# A nanobody at the helical face of a pyrin domain

A phenylalanine, the next-to-last residue of the target sequence, sits just beyond a helix at one edge of the binding site. The target is a pyrin domain-containing protein from percomorph fish, and the binder is a nanobody.

Target sequence: LGSPDLVNILDDITDEEFKTFKWNLKNERFRDIEPIKVNQLSKAERCDAVDLMVQKYDMDGAVQVMESIFKKINRNDLACTSFNLFERLTFR

Starting nanobody: QVQLVESGGGVVQPGRSLRLSCAASGSIDDIKATGWYRQAPGKQRELVASINSLRDTTNYADSVKGRFTISRDNSKNTMYLQMNSLKPEDTAVYYCYAYVLVLEDDDNYYTERYWGQGTQVTVSS

Modelled complex:
């Protein structure tokens, strides 16, 4: 369970959905942490976005942020996938 | 902060029933998933039953299917495990857990997992 798993989830969205995902990511308020800056995201590909999220929020935080954003872009199927991953990361 | 308190455990004869309760208190905005684990002496924890609100699904361990029913009362933030046709193999400490969404202000959020302290269920002649 790690960054490749998050990239695999992002591979299931279209480029237009990914653009909207990045727009939401710059506005995300998780655990009072300052959001990822626009200039870091503008050229980011899926793997870059995952690296930025893990760096900013740690692995378990990155997965929570993914769930939140997938709900906002009406991809509840991927929000569920993201929460299942969070359960696996925290359920030891 | 959230607290989970189990109740309803006890000693019963085989074939009888018990109902476990798990009451959640504290700063609760949403319970995203909840369920019961059990641990018998010398054994690893075993997931017994779970509810996932996001998927609107329930899951049961094969060993309890048809005998146990998990349910929740959202108005009371309480979860139940109805345990019917109890067997000696069901003897264990039963723990509830919950994944709780915590909202600190309009936009700040996180999800945390909480455990109860456990309640003993003993099924013996």
């Amino acid at each position: 369970l790690g960054s490749p798993d998050l990239v695999n989830i992002l591979d299931d969205i279209t480029d237009e959905e990914f653009k909207t995902f990045k727009w939401n990511l710059k506005n995300e308020r998780f655990r009072d942490i300052e959001p990822i800056k626009v200039n870091q995201l503008s050229k980011a590909e899926r793997c870059d976005a995952v690296d930025l999220m893990v760096q900013k929020y740690d692995m378990d935080g990155a997965v929570q942020v993914m769930e939140s954003i997938f709900k906002k872009i009406n991809r509840n199927d991927l929000a569920c996938t993201s929460f299942n991953l969070f359960e696996r990361l925290t359920f030891r | 902060q959230v607290q989970l308190v189990e109740s309803g455990g006890g000693v019963v004869q085989p074939g009888r029933s018990l109902r476990l309760s798990c009451a959640a208190s504290g700063s609760i905005d949403d319970i995203k998933a909840t369920g019961w684990y059990r641990q018998a002496p010398g054994k690893q924890r075993e997931l017994v039953a779970s509810i996932n609100s996001l998927r609107d699904t329930t899951n049961y361990a094969d060993s309890v299917k048809g005998r146990f029913t998990i349910s929740r009362d959202n108005s009371k933030n309480t979860m139940y495990l109805q345990m019917n046709s109890l067997k000696p193999e069901d003897t264990a400490v039963y723990y509830c857990y919950a994944y709780v969404l915590v909202l600190e202000d309009d936009d700040n959020y996180y999800t945390e997992r909480y455990w109860g302290q456990g309640t003993q269920v003993t099924v013996s002649s």

That residue, target F91, follows helical F83, F86 and T90, while a separate target loop presents F30, R31 and D32. All structures and outcomes here are computed, with no experimental support. Numbering is sequential along each chain, not by an antibody scheme, and residues belong to the binder unless marked as the target's.

## D107V+Y110D+R113W

In CDR3 of the starting design, D107 lies against target R29, Y110 covers target F30 and R31, and R113 hydrogen-bonds to the target T90 backbone. For predicted binding, these substitutions are strongly detrimental. No reliable pose emerges, so the cause cannot be traced.

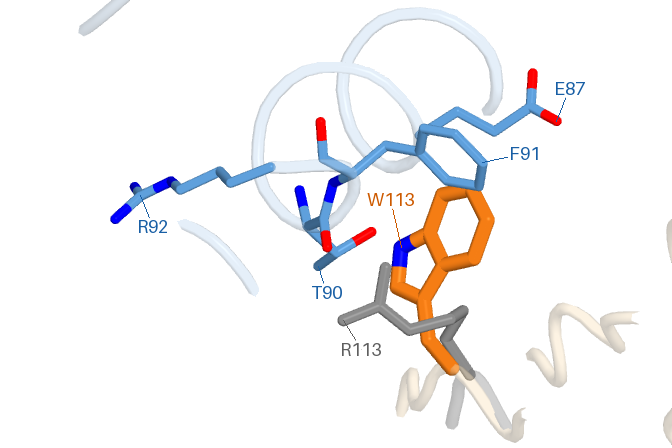
R113W laid onto the earlier pose near target T90 and F91, with the old side chain gray, the new one orange and target residues blue. The close-ups each come from a single predicted structure, whose polar contacts are dashed; only those that persist from model to model count as bonds in the text.

## R55K+Y109G

R55, in CDR2, touches target C80 and hydrogen-bonds to target N84. Y109, in CDR3, contacts target E28, R29, F30 and S68. Swapping in this pair leaves a much weaker predicted binder that cannot be placed with confidence. Glycine may both strip away packing and loosen the loop.

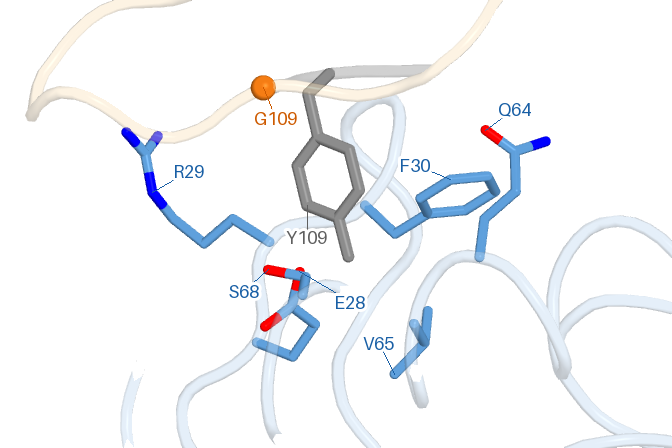
Y109G beside target E28, R29, F30 and S68.

## Y109F+R113N

Y109 also hydrogen-bonds to target E28, while R113 holds the target T90 backbone. This pair makes for a far worse binder in the model, with no dependable pose. Phenylalanine keeps the ring, so the missing hydroxyl or asparagine's shorter reach may be responsible.

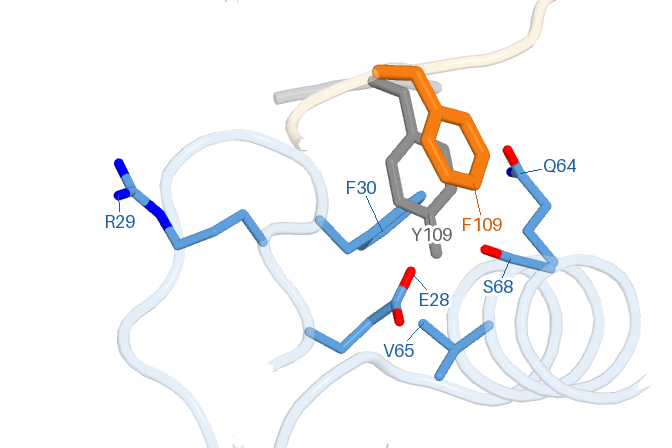
Y109F overlaid on the earlier pose near target E28, F30 and S68.

## Y97L+Y99I

Both CDR3 tyrosines touch target F91. Y99 also meets target F83, F86 and E87 and hydrogen-bonds to target T90. Under these substitutions predicted binding is better, and the mutant becomes the current lead.

Both new side chains keep the old packing partners and add packing against target T90. The pose shifts, bringing A33 and S50 onto target F91 as N108 leaves target D32. Smaller aliphatic groups probably let the aromatic target surface seat more closely.

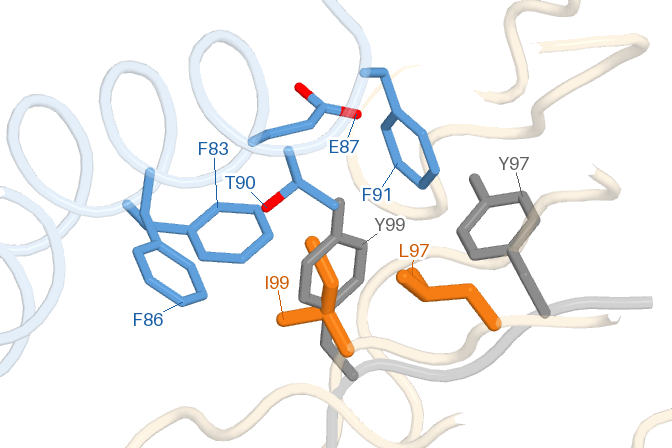
Y97L+Y99I facing target F83, F86, E87, T90 and F91.

## N52F+L101D+Y110R

In the shifted pose, N52 of CDR2 hydrogen-bonds to target E87, L101 of CDR3 grazes target K71, and Y110 contacts target E28, F30 and S68. For modelled binding, the combination is severely detrimental. The pose is uncertain, but losing a polar partner for target E87 or the ring at 110 could contribute.

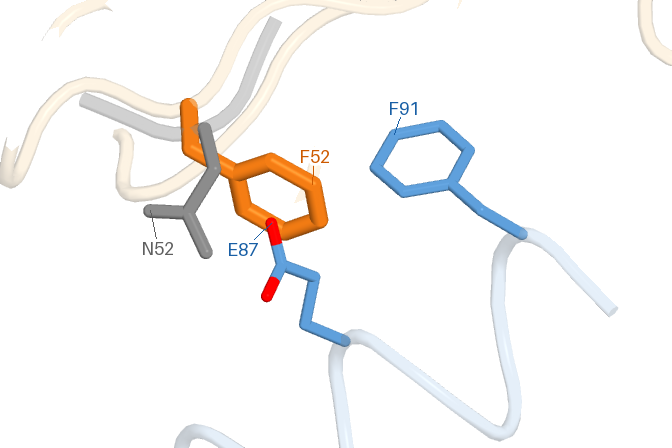
N52F superimposed on the earlier pose near target E87 and F91.

## T34V+D106N+R113P

T34, in CDR1, brushes target F91, and D106, in CDR3, has no steady partner. R113 now forms a salt bridge with target D60 and rests on target F86 and T90. Swapping in these three leaves a weaker predicted binder.

All three new residues make only glancing contact. Proline cannot replace arginine's charge or reach, which is the likeliest cost.

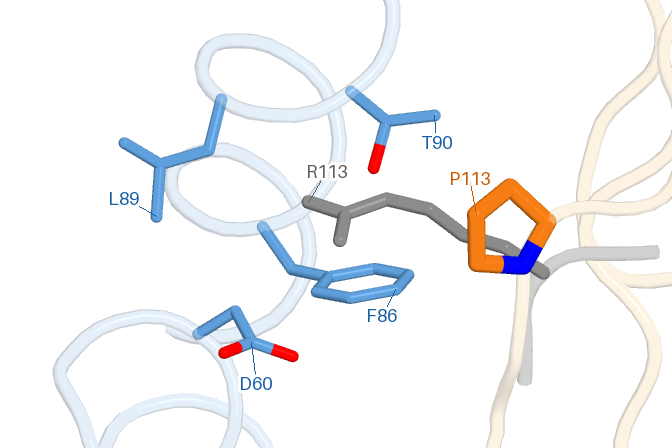
R113P near target D60, F86 and T90.

## K32R+T111L

K32, in CDR1, pairs with target E67 and touches target F83. T111, in CDR3, hydrogen-bonds to target E67 and lies against target F83 and F86. These substitutions make for a better predicted binder, which becomes the current lead.

R32 keeps the salt bridge. L111 gives up the bond to target E67, retains a backbone bond to target Q64 and adds packing there. Elsewhere, E104 gains a salt bridge with target R31. Fuller nonpolar packing may explain the gain, though neither substitution is tested alone.

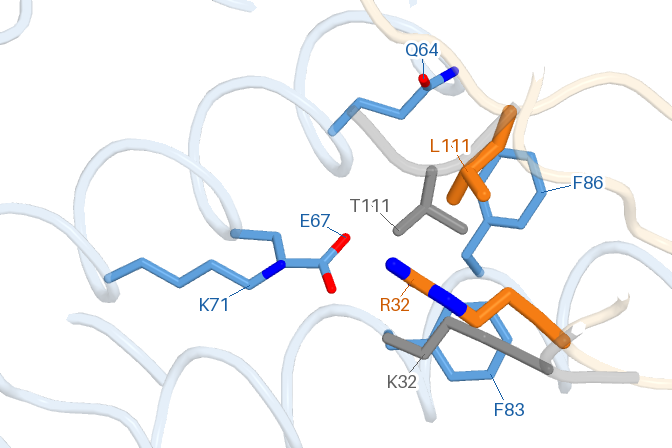
K32R+T111L among target Q64, E67, K71, F83 and F86.

## S50T+R55E+Y110H

S50, in CDR2, touches target F91, R55 now bridges to target E87, and Y110 covers target F30 and R31. Under these substitutions predicted binding is essentially unaffected, and the current lead stays.

T50 still meets target F91. E55 loses the salt bridge but holds target C80 and N84, while H110 retains only target R31. The site seems to tolerate either charge at 55.

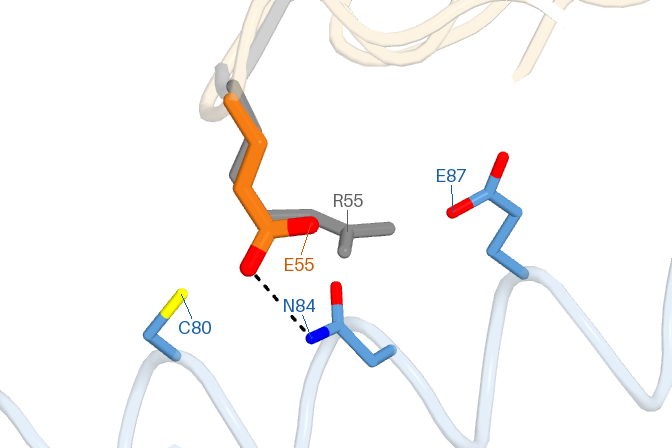
R55E beside target C80, N84 and E87.

## G35F+R55N

G35, in CDR1, scarcely reaches target F91, and R55 engages target C80, N84 and E87. For computed binding, this pair is strongly detrimental.

F35 meets target E87 and F91, but A33 and S50 lose the latter, and N55 makes no lasting contact. The added ring probably crowds the space for target F91, and asparagine may be too short.

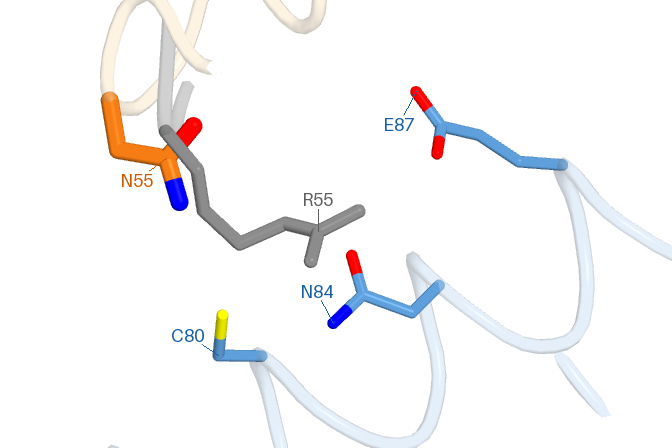
R55N near target C80, N84 and E87.

## S50T+R55E+E104R

S50 touches target F91, and R55 bridges to target E87. E104, in CDR3, pairs with target R31 but sits near the like charge of target D32. Swapping in this set gives a stronger predicted binder, now the current lead.

T50 keeps target F91, E55 keeps target C80 and N84, and R104 has no steady partner. Y110 gains a hydrogen bond to the target R31 backbone, and A33 regains target F83. Relieving repulsion may help CDR3 settle, but the earlier mutant with S50T+R55E also carries Y110H, so E104R is not isolated.

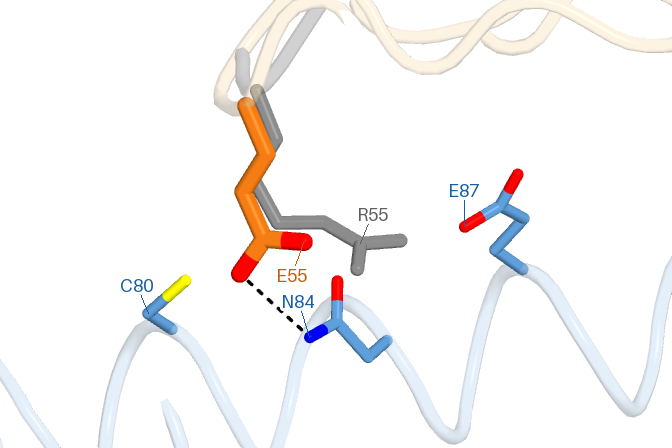
R55E facing target C80, N84 and E87.

## R32K+G35V

R32 engages target E67 and F83, while G35 skims target F91. This pair makes for a far worse predicted binder, with no trustworthy pose. Lysine serves at 32 in earlier leads, so crowding by valine is the likelier cause.

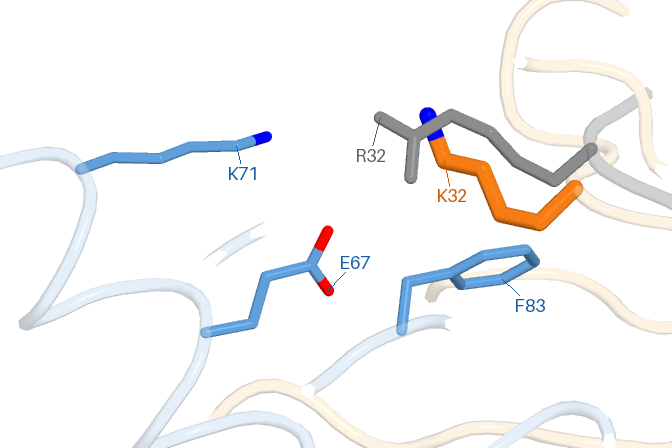
R32K laid onto the earlier pose near target E67, K71 and F83.

## R32K+L111I

R32 bridges to target E67, and L111 nestles against target Q64, F83 and F86. Under these substitutions modelled binding is much worse.

I111 keeps its packing partners, but K32 loses the salt bridge, and CDR2 loses contacts with target C80 and N84. Since lysine makes that bridge in earlier leads, isoleucine's branching near the backbone may be disturbing the fit.

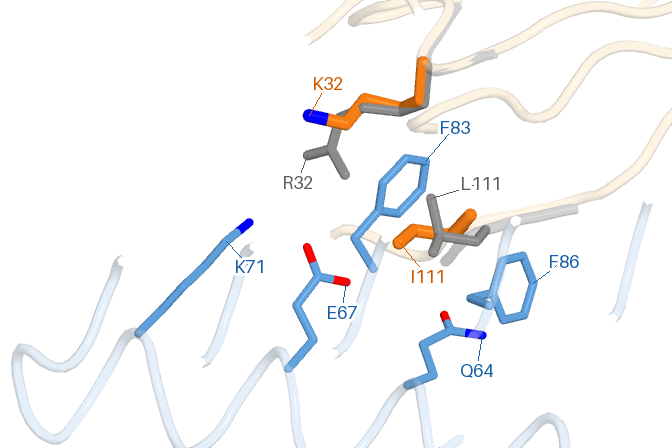
R32K+L111I among target Q64, E67, F83 and F86.

## L54F+I99Y+R113G

L54, in CDR2, touches target F83, I99 lies along the same helix, and R113 pairs with target D60. For predicted binding, the trio is severely detrimental. No pose is well defined, though two bulky rings and a lost salt bridge could plausibly unseat the helix.

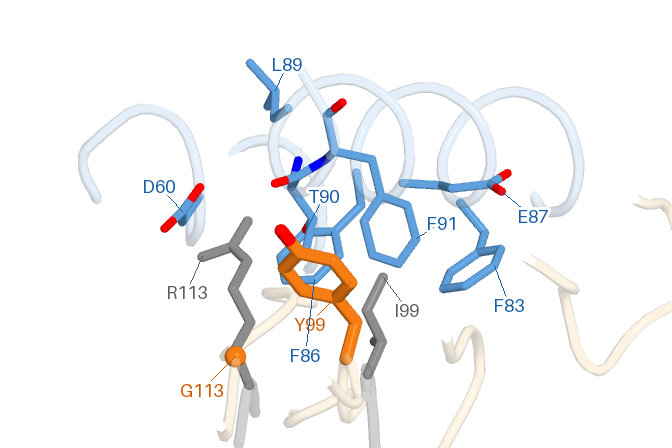
I99Y+R113G overlaid on the earlier pose near target D60, F83, F86 and T90.

## G35S+Y110E

G35 grazes target F91, and Y110 rests on target F30 and R31. Swapping in this pair leaves a much weaker predicted binder, without a reliable pose. Glutamate lacks the aromatic face, and even serine may be too large at 35.

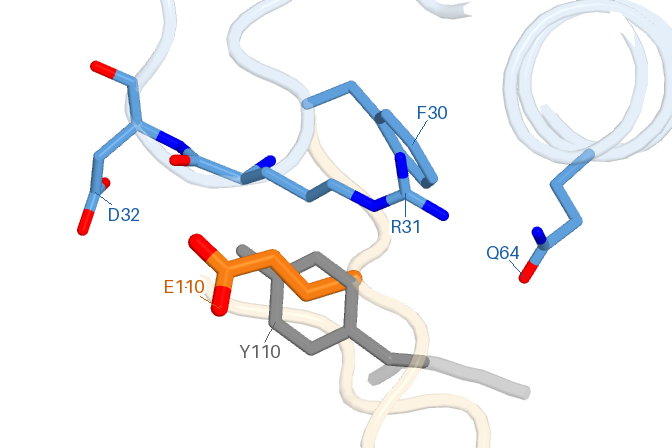
Y110E beside target F30, R31 and D32.

## I99Y+L111S

I99 and L111 both press against target F83 and F86. These substitutions make for a far worse binder in the model, and its placement is uncertain. Restoring tyrosine's bulk while shrinking leucine to a polar residue probably disrupts their shared hydrophobic patch.

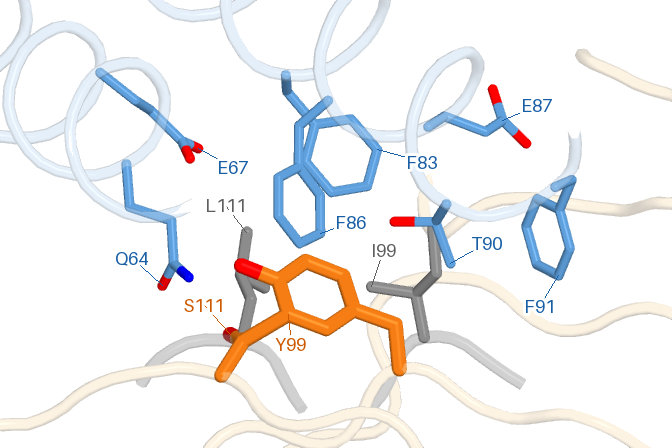
I99Y+L111S near target Q64, F83, F86 and T90.

## Y110D+L111P

Y110 covers target F30 and R31, and L111 packs against target Q64, F83 and F86. Under this pair predicted binding is much worse.

D110 has no steady contact, and P111 keeps only a backbone bond to target Q64. Losing packing at two adjacent positions probably loosens CDR3's hold.

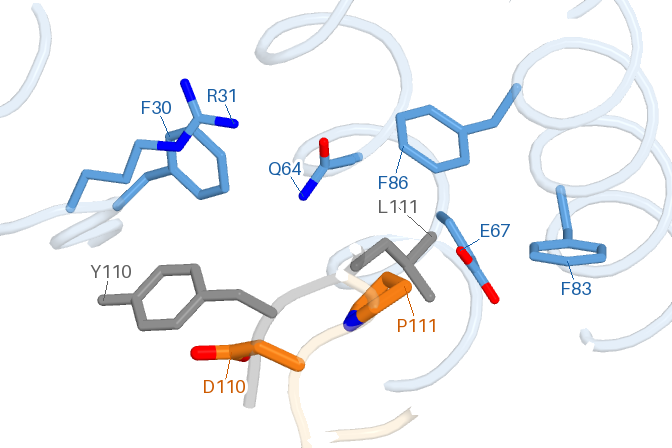
Y110D+L111P near target F30, R31, Q64, F83 and F86.

## What the target wants

The best design carries K32R+S50T+R55E+Y97L+Y99I+E104R+L111's parent substitution, T111L. Its interface is confidently modelled, and its predicted binding is far better than that of the start.

Final sequence: QVQLVESGGGVVQPGRSLRLSCAASGSIDDIRATGWYRQAPGKQRELVATINSLEDTTNYADSVKGRFTISRDNSKNTMYLQMNSLKPEDTAVYYCLAIVLVLRDDDNYYLERYWGQGTQVTVSS

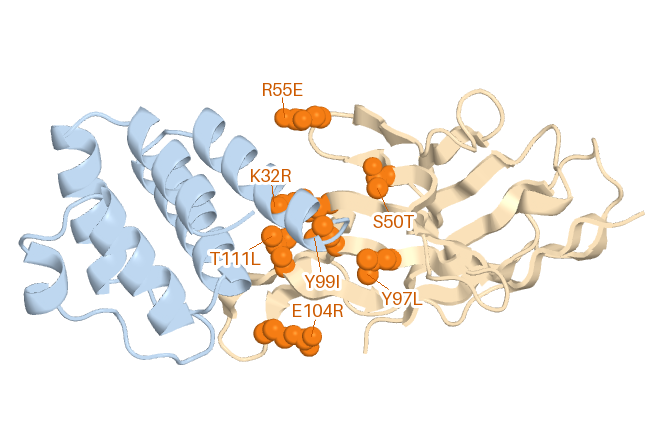
The final complex, with the target pale blue, the binder pale orange and side chains that differ from the start as orange spheres.

The predictions favor aliphatic side chains at 97, 99 and 111 against target F83, F86, T90 and F91, with glycine at 35 apparently leaving room for target F91. Around this core, they favor tyrosine at 110 on target F30 and R31, and arginines at 32 and 113 opposite target E67 and D60. At 55, either glutamate or arginine reaches target N84.

They disfavor a side chain at 35, a return to tyrosine at 99, a charge at 110 and loss of arginine at 113. Because every mutant combines substitutions, these preferences are inferred from recurring patterns.